Designing a nanobody against a PqqD family protein

Target, a PqqD family protein from Bacillota: MRLIEDHILRRVHGNVVLVPLSDNETDFKGMIVLNHSGEFVCRMLQQDTNRERLIEGLALEYEMKPEQVAADLDAFLSELDACHILIR

Starting nanobody, numbered sequentially: QVQLVESGGGLVQAGGSLRLSCAASERLSSNYILGWFRQAPGKEREFVAAISGRDGSTDYADSVKGRFTISRDNNKNTISLQMNSLKPEDTAVYYCAAIRLSPGSLFGFAIFHWGQGTQVTVSS

Structure prediction before any mutation:
């Protein structure tokens, strides 16, 4: 899974935002403001990856057990999928 | 996907009033904050007003407090912005926004859906 290439991460005044690269005709024309955890996942999703690698990366980065991050990650991935910006 | 369509923009003289409306393509859950942003030529898009889907609480930019009122009609999936005592500096494209906030603890995120915008022009 990965993000579609017509959306990029930008840093604006200490916030990281996921925005469309152009005014193209993707379904999602909005933006997503992210915290550090959301930025971490979205940077991994700039290359092809999977749920297990995302869980492992989060668990290591935030010193949490995999089961502690899995539900929140799945909810976040579901929001990206609903915006049609996630390639499975 | 949420689609938003603004209406009610136009040309008005300073001191006048306009009422903007925004229709959402689907019923939005209480997890959404609904609001208005505006963008003047050559400036960044700025916050104007918001209303919480959960409890109806409102927030306003300092520049519009006391002049603008945001409201929501849940029966029609619409929000409105009543703009009174308009000034030339209120001239902008006004965007309706639907903002989904994270329900979880690990990921703090806000997803902004924008409409196409409606032009408001205030002549002196």
């Amino acid at each position: 899974m990965r993000l579609i290439e017509d959306h990029i991460l930008r840093r604006v005044h200490g916030n990281v935002v996921l925005v469309p690269l152009s005014d193209n005709e993707t379904d999602f024309k909005g933006m997503i403001v992210l915290n550090h955890s959301g930025e971490f996942v979205c940077r991994m999703l700039q290359q092809d990856t999977n749920r297990e690698r995302l869980i492992e990366g989060l668990a290591l980065e935030y010193e949490m057990k995999p089961e502690q991050v899995a539900a929140d990650l799945d909810a976040f991935l579901s929001e990206l999928d609903a915006c049609h910006i996630l390639i499975r | 996907q949420v689609q938003l369509v603004e209406s009610g923009g136009g040309l008005v003289q300073a001191g006048g009033s306009l009422r903007l409306s925004c229709a959402a393509s689907e019923r939005l859950s209480s997890n959404y904050i609904l609001g208005w942003f505006r963008q003047a030529p050559g400036k960044e898009r700025e916050f104007v007003a918001a209303i919480s889907g959960r409890d109806g609480s409102t927030d306003y930019a300092d520049s519009v407090k006391g002049r603008f009122t945001i409201s929501r009609d849940n029966n029609k999936n619409t929000i409105s912005l009543q703009m009174n005592s308009l000034k030339p500096e209120d001239t902008a494209v006004y965007y309706c926004a639907a903002i989904r906030l994270s329900p979880g603890s690990l990921f703090g995120f806000a997803i902004f859906h924008w409409g196409q915008g409606t032009q408001v022009t205030v002549s002196s």

All structures and binding effects here are computed estimates, untested by experiment.

Step 1. Q: In the binder's CDR3, F107 nestles among target helix residues S37, G38, V41, L58, D72, L73 and F76. F109 touches target F76 and E79, and I111 touches F28, I32, E79 and C83. How would you describe the impact of F107->I, F109->L and I111->L on binding? A: Negative, most likely, and the starting design remains the incumbent. The model finds no reliable placement. Losing two aromatic rings may leave hydrophobic space unfilled, though no mutation is tested alone.

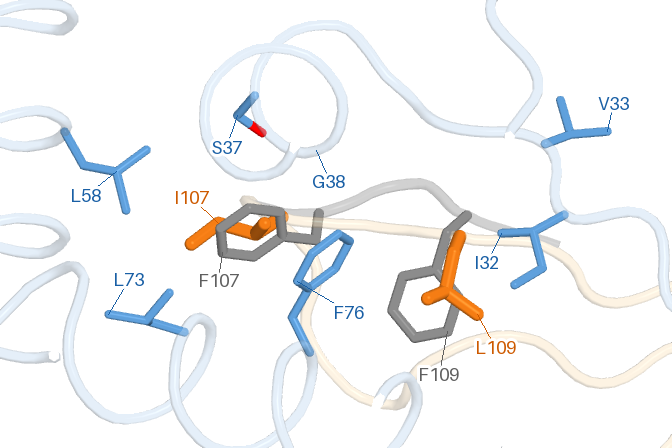
F107->I and F109->L near target I32, L58 and F76, with old side chains gray, new ones orange and target residues blue. Dashes in these pictures mark polar contacts in a single prediction; the text counts only contacts that most of the models share.

Step 2. Q: Binder G108 hydrogen-bonds through its backbone to target N35. I'm tempted to drop G108->D from the panel. Would that mean missing a better binder? A: Yes, it is predicted to bind better and becomes the incumbent. D108 keeps the backbone-to-backbone bond, trading the other for packing against N35. Binder L106 gains target L58, while R100 stops packing against target E79. The added side chain may seat the loop more snugly.

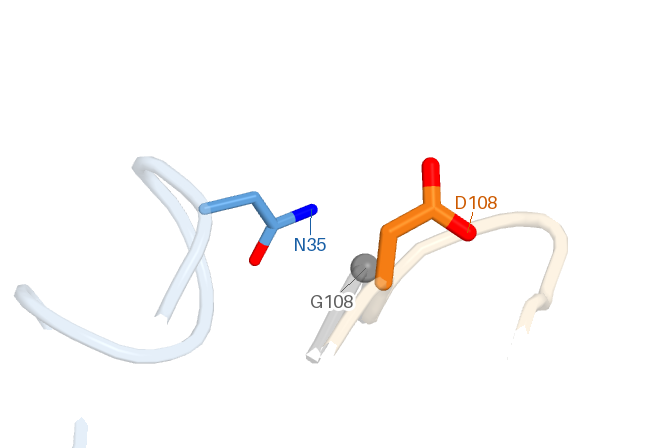
G108->D beside target N35.

Step 3. Q: Binder L106 lies against target S37, L58, Y62, V69 and D72, beside F107 in its pocket, while H113 touches target F28. Could you tell me whether L106->M, F107->S and H113->F improve affinity? A: No, predicted affinity drops sharply, so the incumbent stays. No dependable complex emerges. Small, polar serine probably cannot fill the ring's place, though the other mutations may contribute.

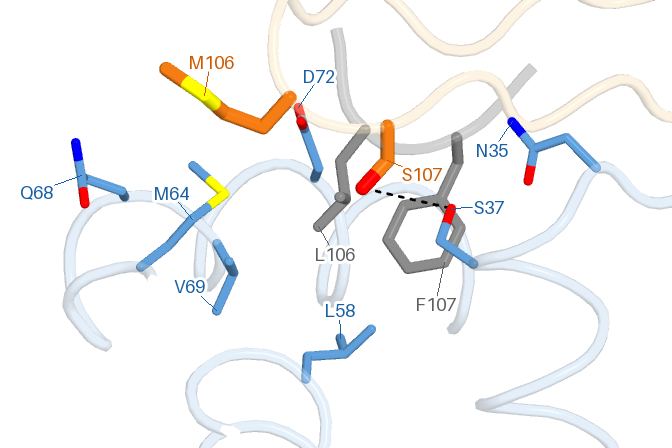
L106->M and F107->S near target S37, L58, V69 and D72.

Step 4. Q: Binder S105 hydrogen-bonds to target D72, and L106 and F107 lie against the target's helices. What is the expected outcome of S105->M, L106->F and F107->S relative to the incumbent? A: Likely much impaired, and the variant is set aside. Its position on the target is uncertain. F107->S, shared with step 3, is the natural suspect, but methionine also gives up serine's hydroxyl.

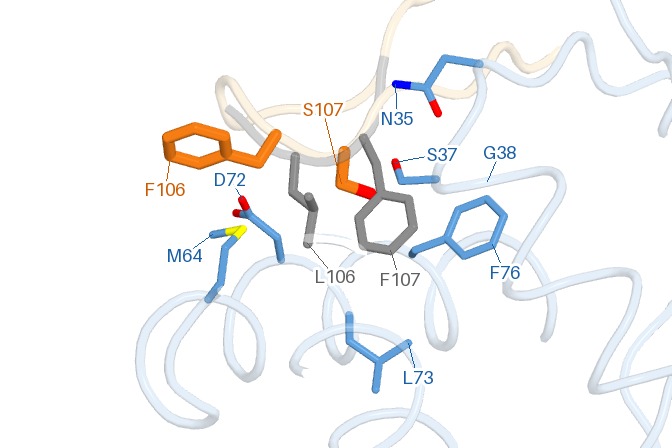
L106->F and F107->S near target S37, D72 and F76.

Step 5. Q: Binder R100 forms a salt bridge with target E79, and I111 and H113 both touch target F28. Could R100->H, I111->M and H113->L weaken the interaction? A: Yes, they likely weaken it, and none is kept. The model offers no trustworthy arrangement. Histidine is shorter than arginine and mostly uncharged, so it may forfeit the salt bridge.

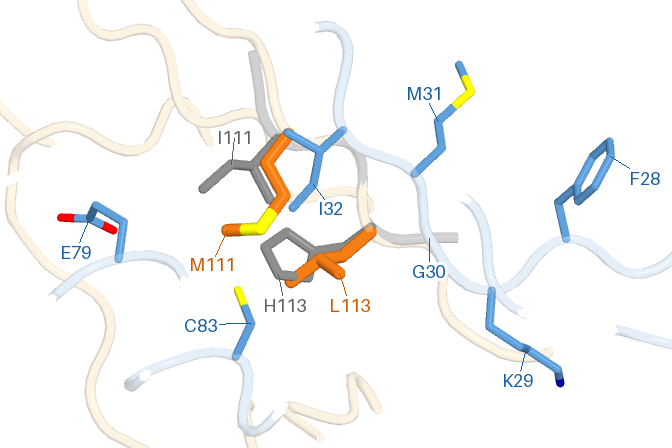
I111->M and H113->L near target F28, I32 and C83.

Step 6. Q: Binder I111 sits among target F28, I32, E79 and C83. How would you describe the impact of I111->L alone? A: Negative, most likely, so isoleucine stays. Leucine keeps target I32 and C83 but loses F28 and E79, and binder H113 also leaves F28. Since the two side chains are isomers, this site appears to select for shape, favoring a branch close to the backbone.

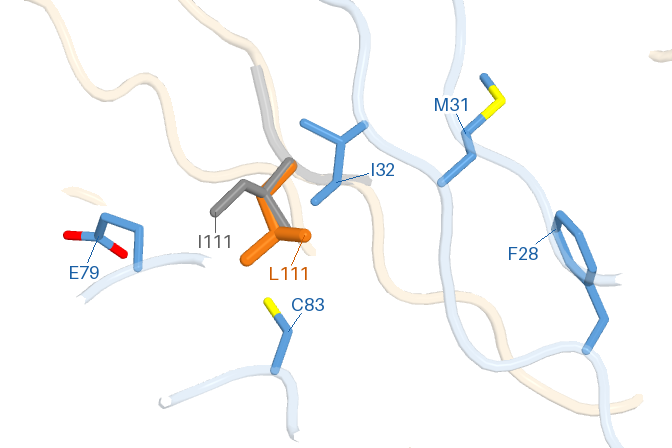
I111->L near target F28, I32, E79 and C83.

Step 7. Q: Binder R100 pairs with target E79, S102 has no lasting contact, and F109 touches target I32, F76 and E79. If I drop the variant with R100->K, S102->V and F109->L, would I miss a better binder? A: Yes, it is expected to bind better and is the new incumbent. K100 preserves the salt bridge, V102 gains packing against E79, and L109 retains I32 and F76. Valine may cover what the smaller leucine vacates, though credit belongs to the set.

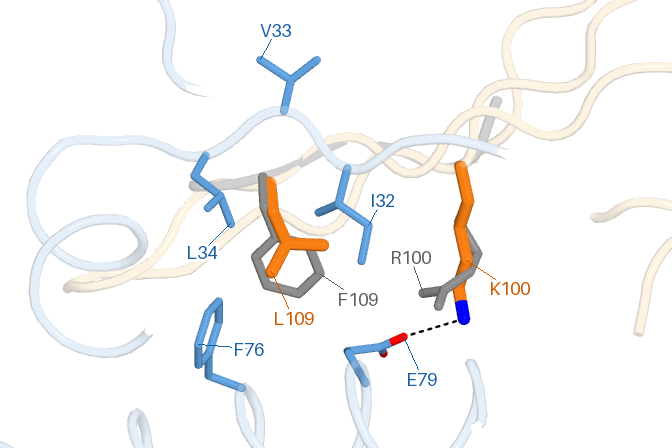
F109->L and R100->K near target I32, F76 and E79.

Step 8. Q: Binder L106 touches target S37, V69 and D72, L109 touches I32 and F76, and F112 rests on M31 and V33. Would you tell me whether L106->F, L109->F and F112->L improve affinity? A: No, modeled affinity drops and the incumbent stands. F106 adds target L58, Y62 and M64 but loses a backbone hydrogen bond to D72. F109 adds target L34 and E79. L112 keeps its backbone bond to M31 but loses its packing. The losses apparently outweigh the broader aromatic contact.

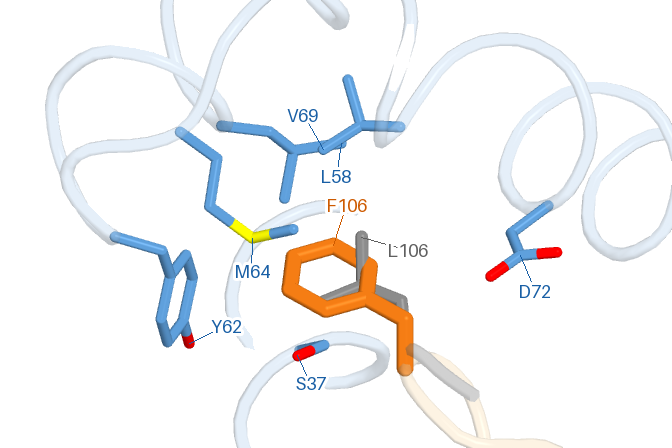
L106->F among target S37, L58, Y62, M64, V69 and D72.

Step 9. Q: Binder S29, in CDR1, has no lasting target contact, and S105 hydrogen-bonds to target D72. What outcome is expected from S29->P and S105->E? A: Likely improved binding, and both are carried forward. The contacts do not explain it: P29 gains none, and E105 puts a negative charge near the negative D72. Proline might stiffen CDR1, but that is conjecture.

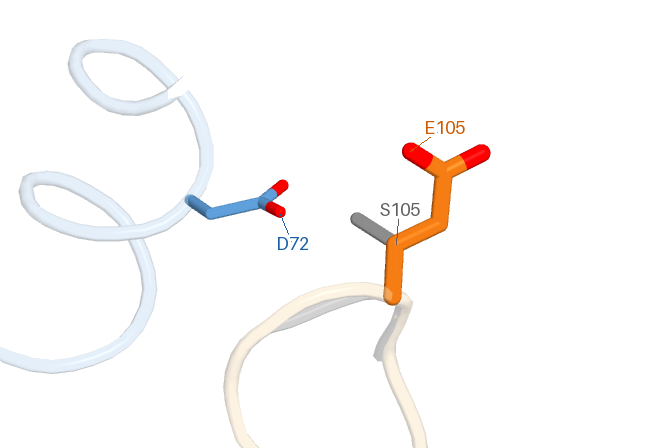
S105->E beside target D72.

Step 10. Q: Binder E105 lies near target D72, F107 fills its pocket, and L109 touches target I32 and F76. Could E105->R, F107->H and L109->I weaken the interaction? A: Yes, they likely weaken it greatly, leaving the incumbent in place. H107 loses the pocket contacts and only grazes target N35, while binder D108 loses its hold on N35. R105 gains a backbone bond to D72 and I109 adds target L34. Neither seems to compensate, and histidine is probably too polar for the pocket.

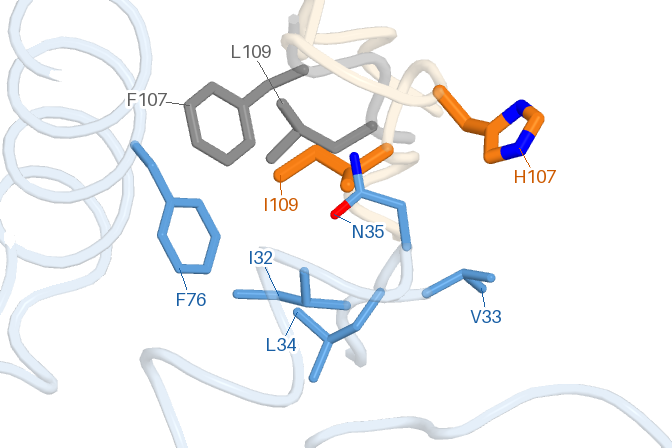
F107->H and L109->I near target I32, N35 and F76, with the old binder superimposed on the new pose.

Step 11. Q: Binder G104 makes no persistent contact. How would you describe the impact of G104->T? A: Negative, most likely, so glycine stays. T104 hydrogen-bonds to and packs against target D72, and the backbone of binder E105 bonds to D72 too, while binder Q1 loses target F28. The loop may need glycine's flexibility more than these new contacts.

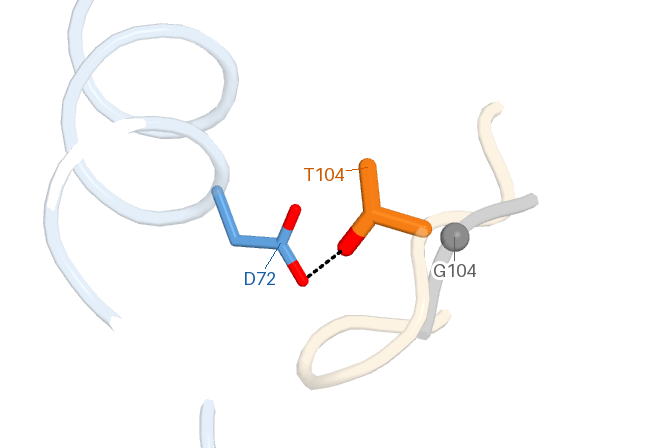
G104->T beside target D72.

Step 12. Q: Binder I33 and L34 in CDR1 and G53 in CDR2 have no regular contact with the target. Would dropping the variant with I33->V, L34->M and G53->W mean missing a better binder? A: Yes, it is predicted to bind better and becomes the incumbent. The new residues make no regular contact either, so any benefit is presumably indirect, perhaps through support for CDR3.

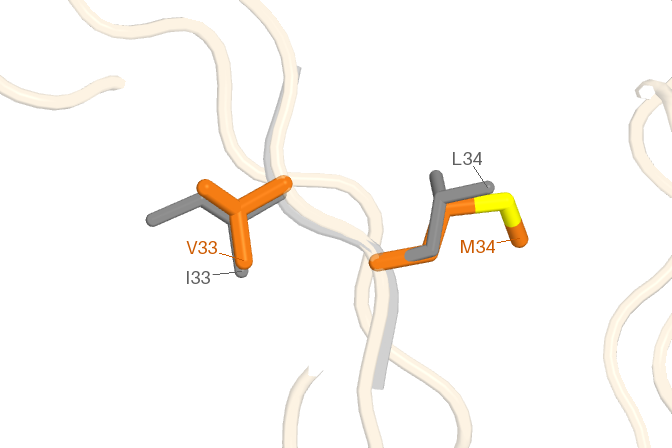
Binder I33->V and L34->M, with no target residue close enough to draw.

Step 13. Q: Binder V102 touches target E79, D108 holds N35, and F112 rests on M31 and V33. Can you tell me whether V102->Y, D108->T and F112->W improve affinity? A: No, computed affinity falls steeply, and the variant is discarded. The old contacts survive, and Y102 and T108 add hydrogen bonds to E79 and N35 respectively, so the contacts leave the decline unexplained. The bulkier rings may strain the loop.

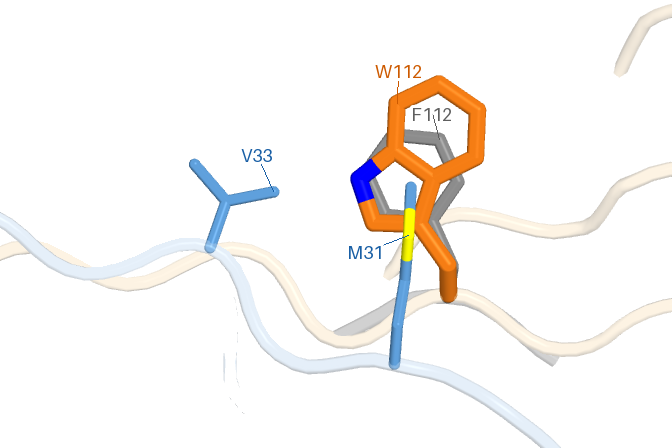
F112->W beside target M31 and V33.

Step 14. Q: Binder L106 lies against the target's helices, A110 bonds backbone to backbone with target V33, and I111 sits among target F28, I32, E79 and C83. What is the expected outcome of L106->N, A110->L and I111->Y? A: Likely much impaired, so the incumbent holds. The model cannot settle on a complex. Polar asparagine may suit the largely hydrophobic patch poorly, and the larger residues could crowd the target's strand.

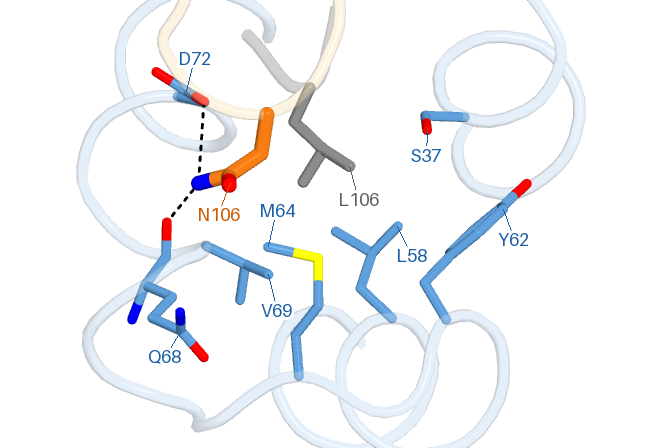
L106->N near target L58, Y62, V69 and D72.

Step 15. Q: Binder G104 still has no lasting contact. Could G104->T weaken the interaction now that CDR1 and CDR2 have changed? A: Yes, it likely weakens it again and is not kept. T104 and E105 engage target D72 as in step 11, and binder L109 gains target E79, but I111 loses target C83. The repeat supports a preference for glycine over threonine.

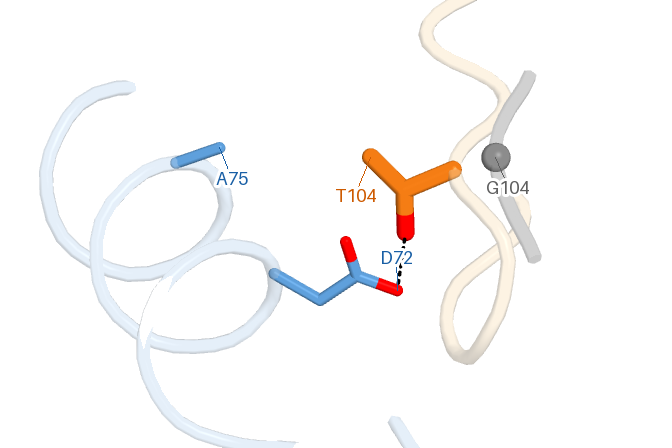
G104->T near target D72 and A75.

Step 16. Q: Binder L106 and F107 lie against the target's helices, and D108 holds target N35. How would you describe the impact of L106->V, F107->R and D108->G? A: Strongly negative, most likely, so the incumbent remains. No credible bound arrangement appears. Burying arginine's charge in a hydrophobic pocket is probably costly, valine shortens the reach at 106, and glycine reverses step 2.

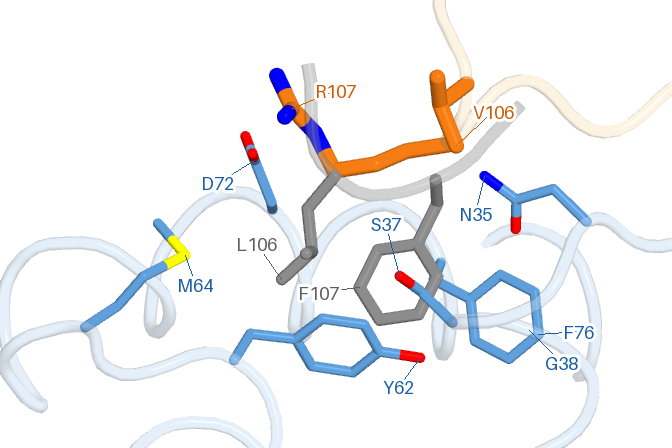
L106->V and F107->R near target S37, D72 and F76, with the variant superimposed on the earlier design's pose.

The best design comes from step 12 and carries the mutations of steps 2, 7, 9 and 12. It has a confidently modeled interface and is predicted to bind far better than the start.

Final sequence: QVQLVESGGGLVQAGGSLRLSCAASERLPSNYVMGWFRQAPGKEREFVAAISWRDGSTDYADSVKGRFTISRDNNKNTISLQMNSLKPEDTAVYYCAAIKLVPGELFDLAIFHWGQGTQVTVSS

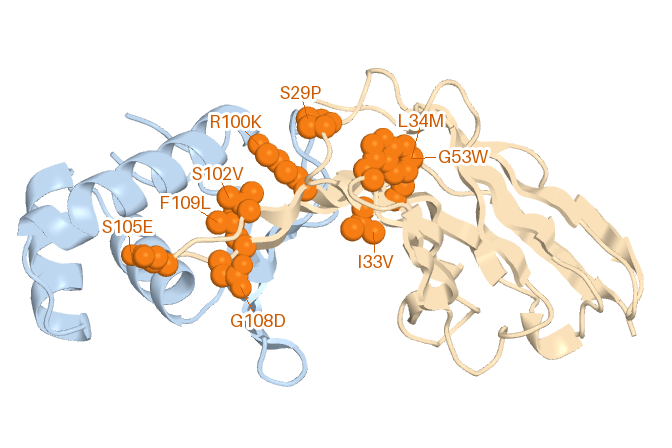
The final complex, with the target pale blue, the binder pale orange and side chains that differ from the start as orange spheres.

What does this target want? The predictions favor a CDR3 that fills the hydrophobic space among its helices and pairs with its strand. Binder F107 appears central, with L106 beside it and L109 against target I32 and F76. Every variant replacing F107 or L106 fares worse, though all carry other mutations too. Position 111 favors isoleucine, even over leucine.

Backbone bonds from binder D108, A110 and F112 to target N35, V33 and M31 hold the loop along the strand, with F112's ring adding packing. Aspartate is favored over glycine at 108. Near target E79, the favored design has a positive side chain at binder 100 and valine at 102.

The predictions argue against polar, charged or smaller residues at 107, threonine at 104, and the larger residues tried together at 102 and 112 or at 110 and 111. They also caution against judging by contacts alone, since added hydrogen bonds can accompany weaker predicted binding, and mutations away from the target can improve it.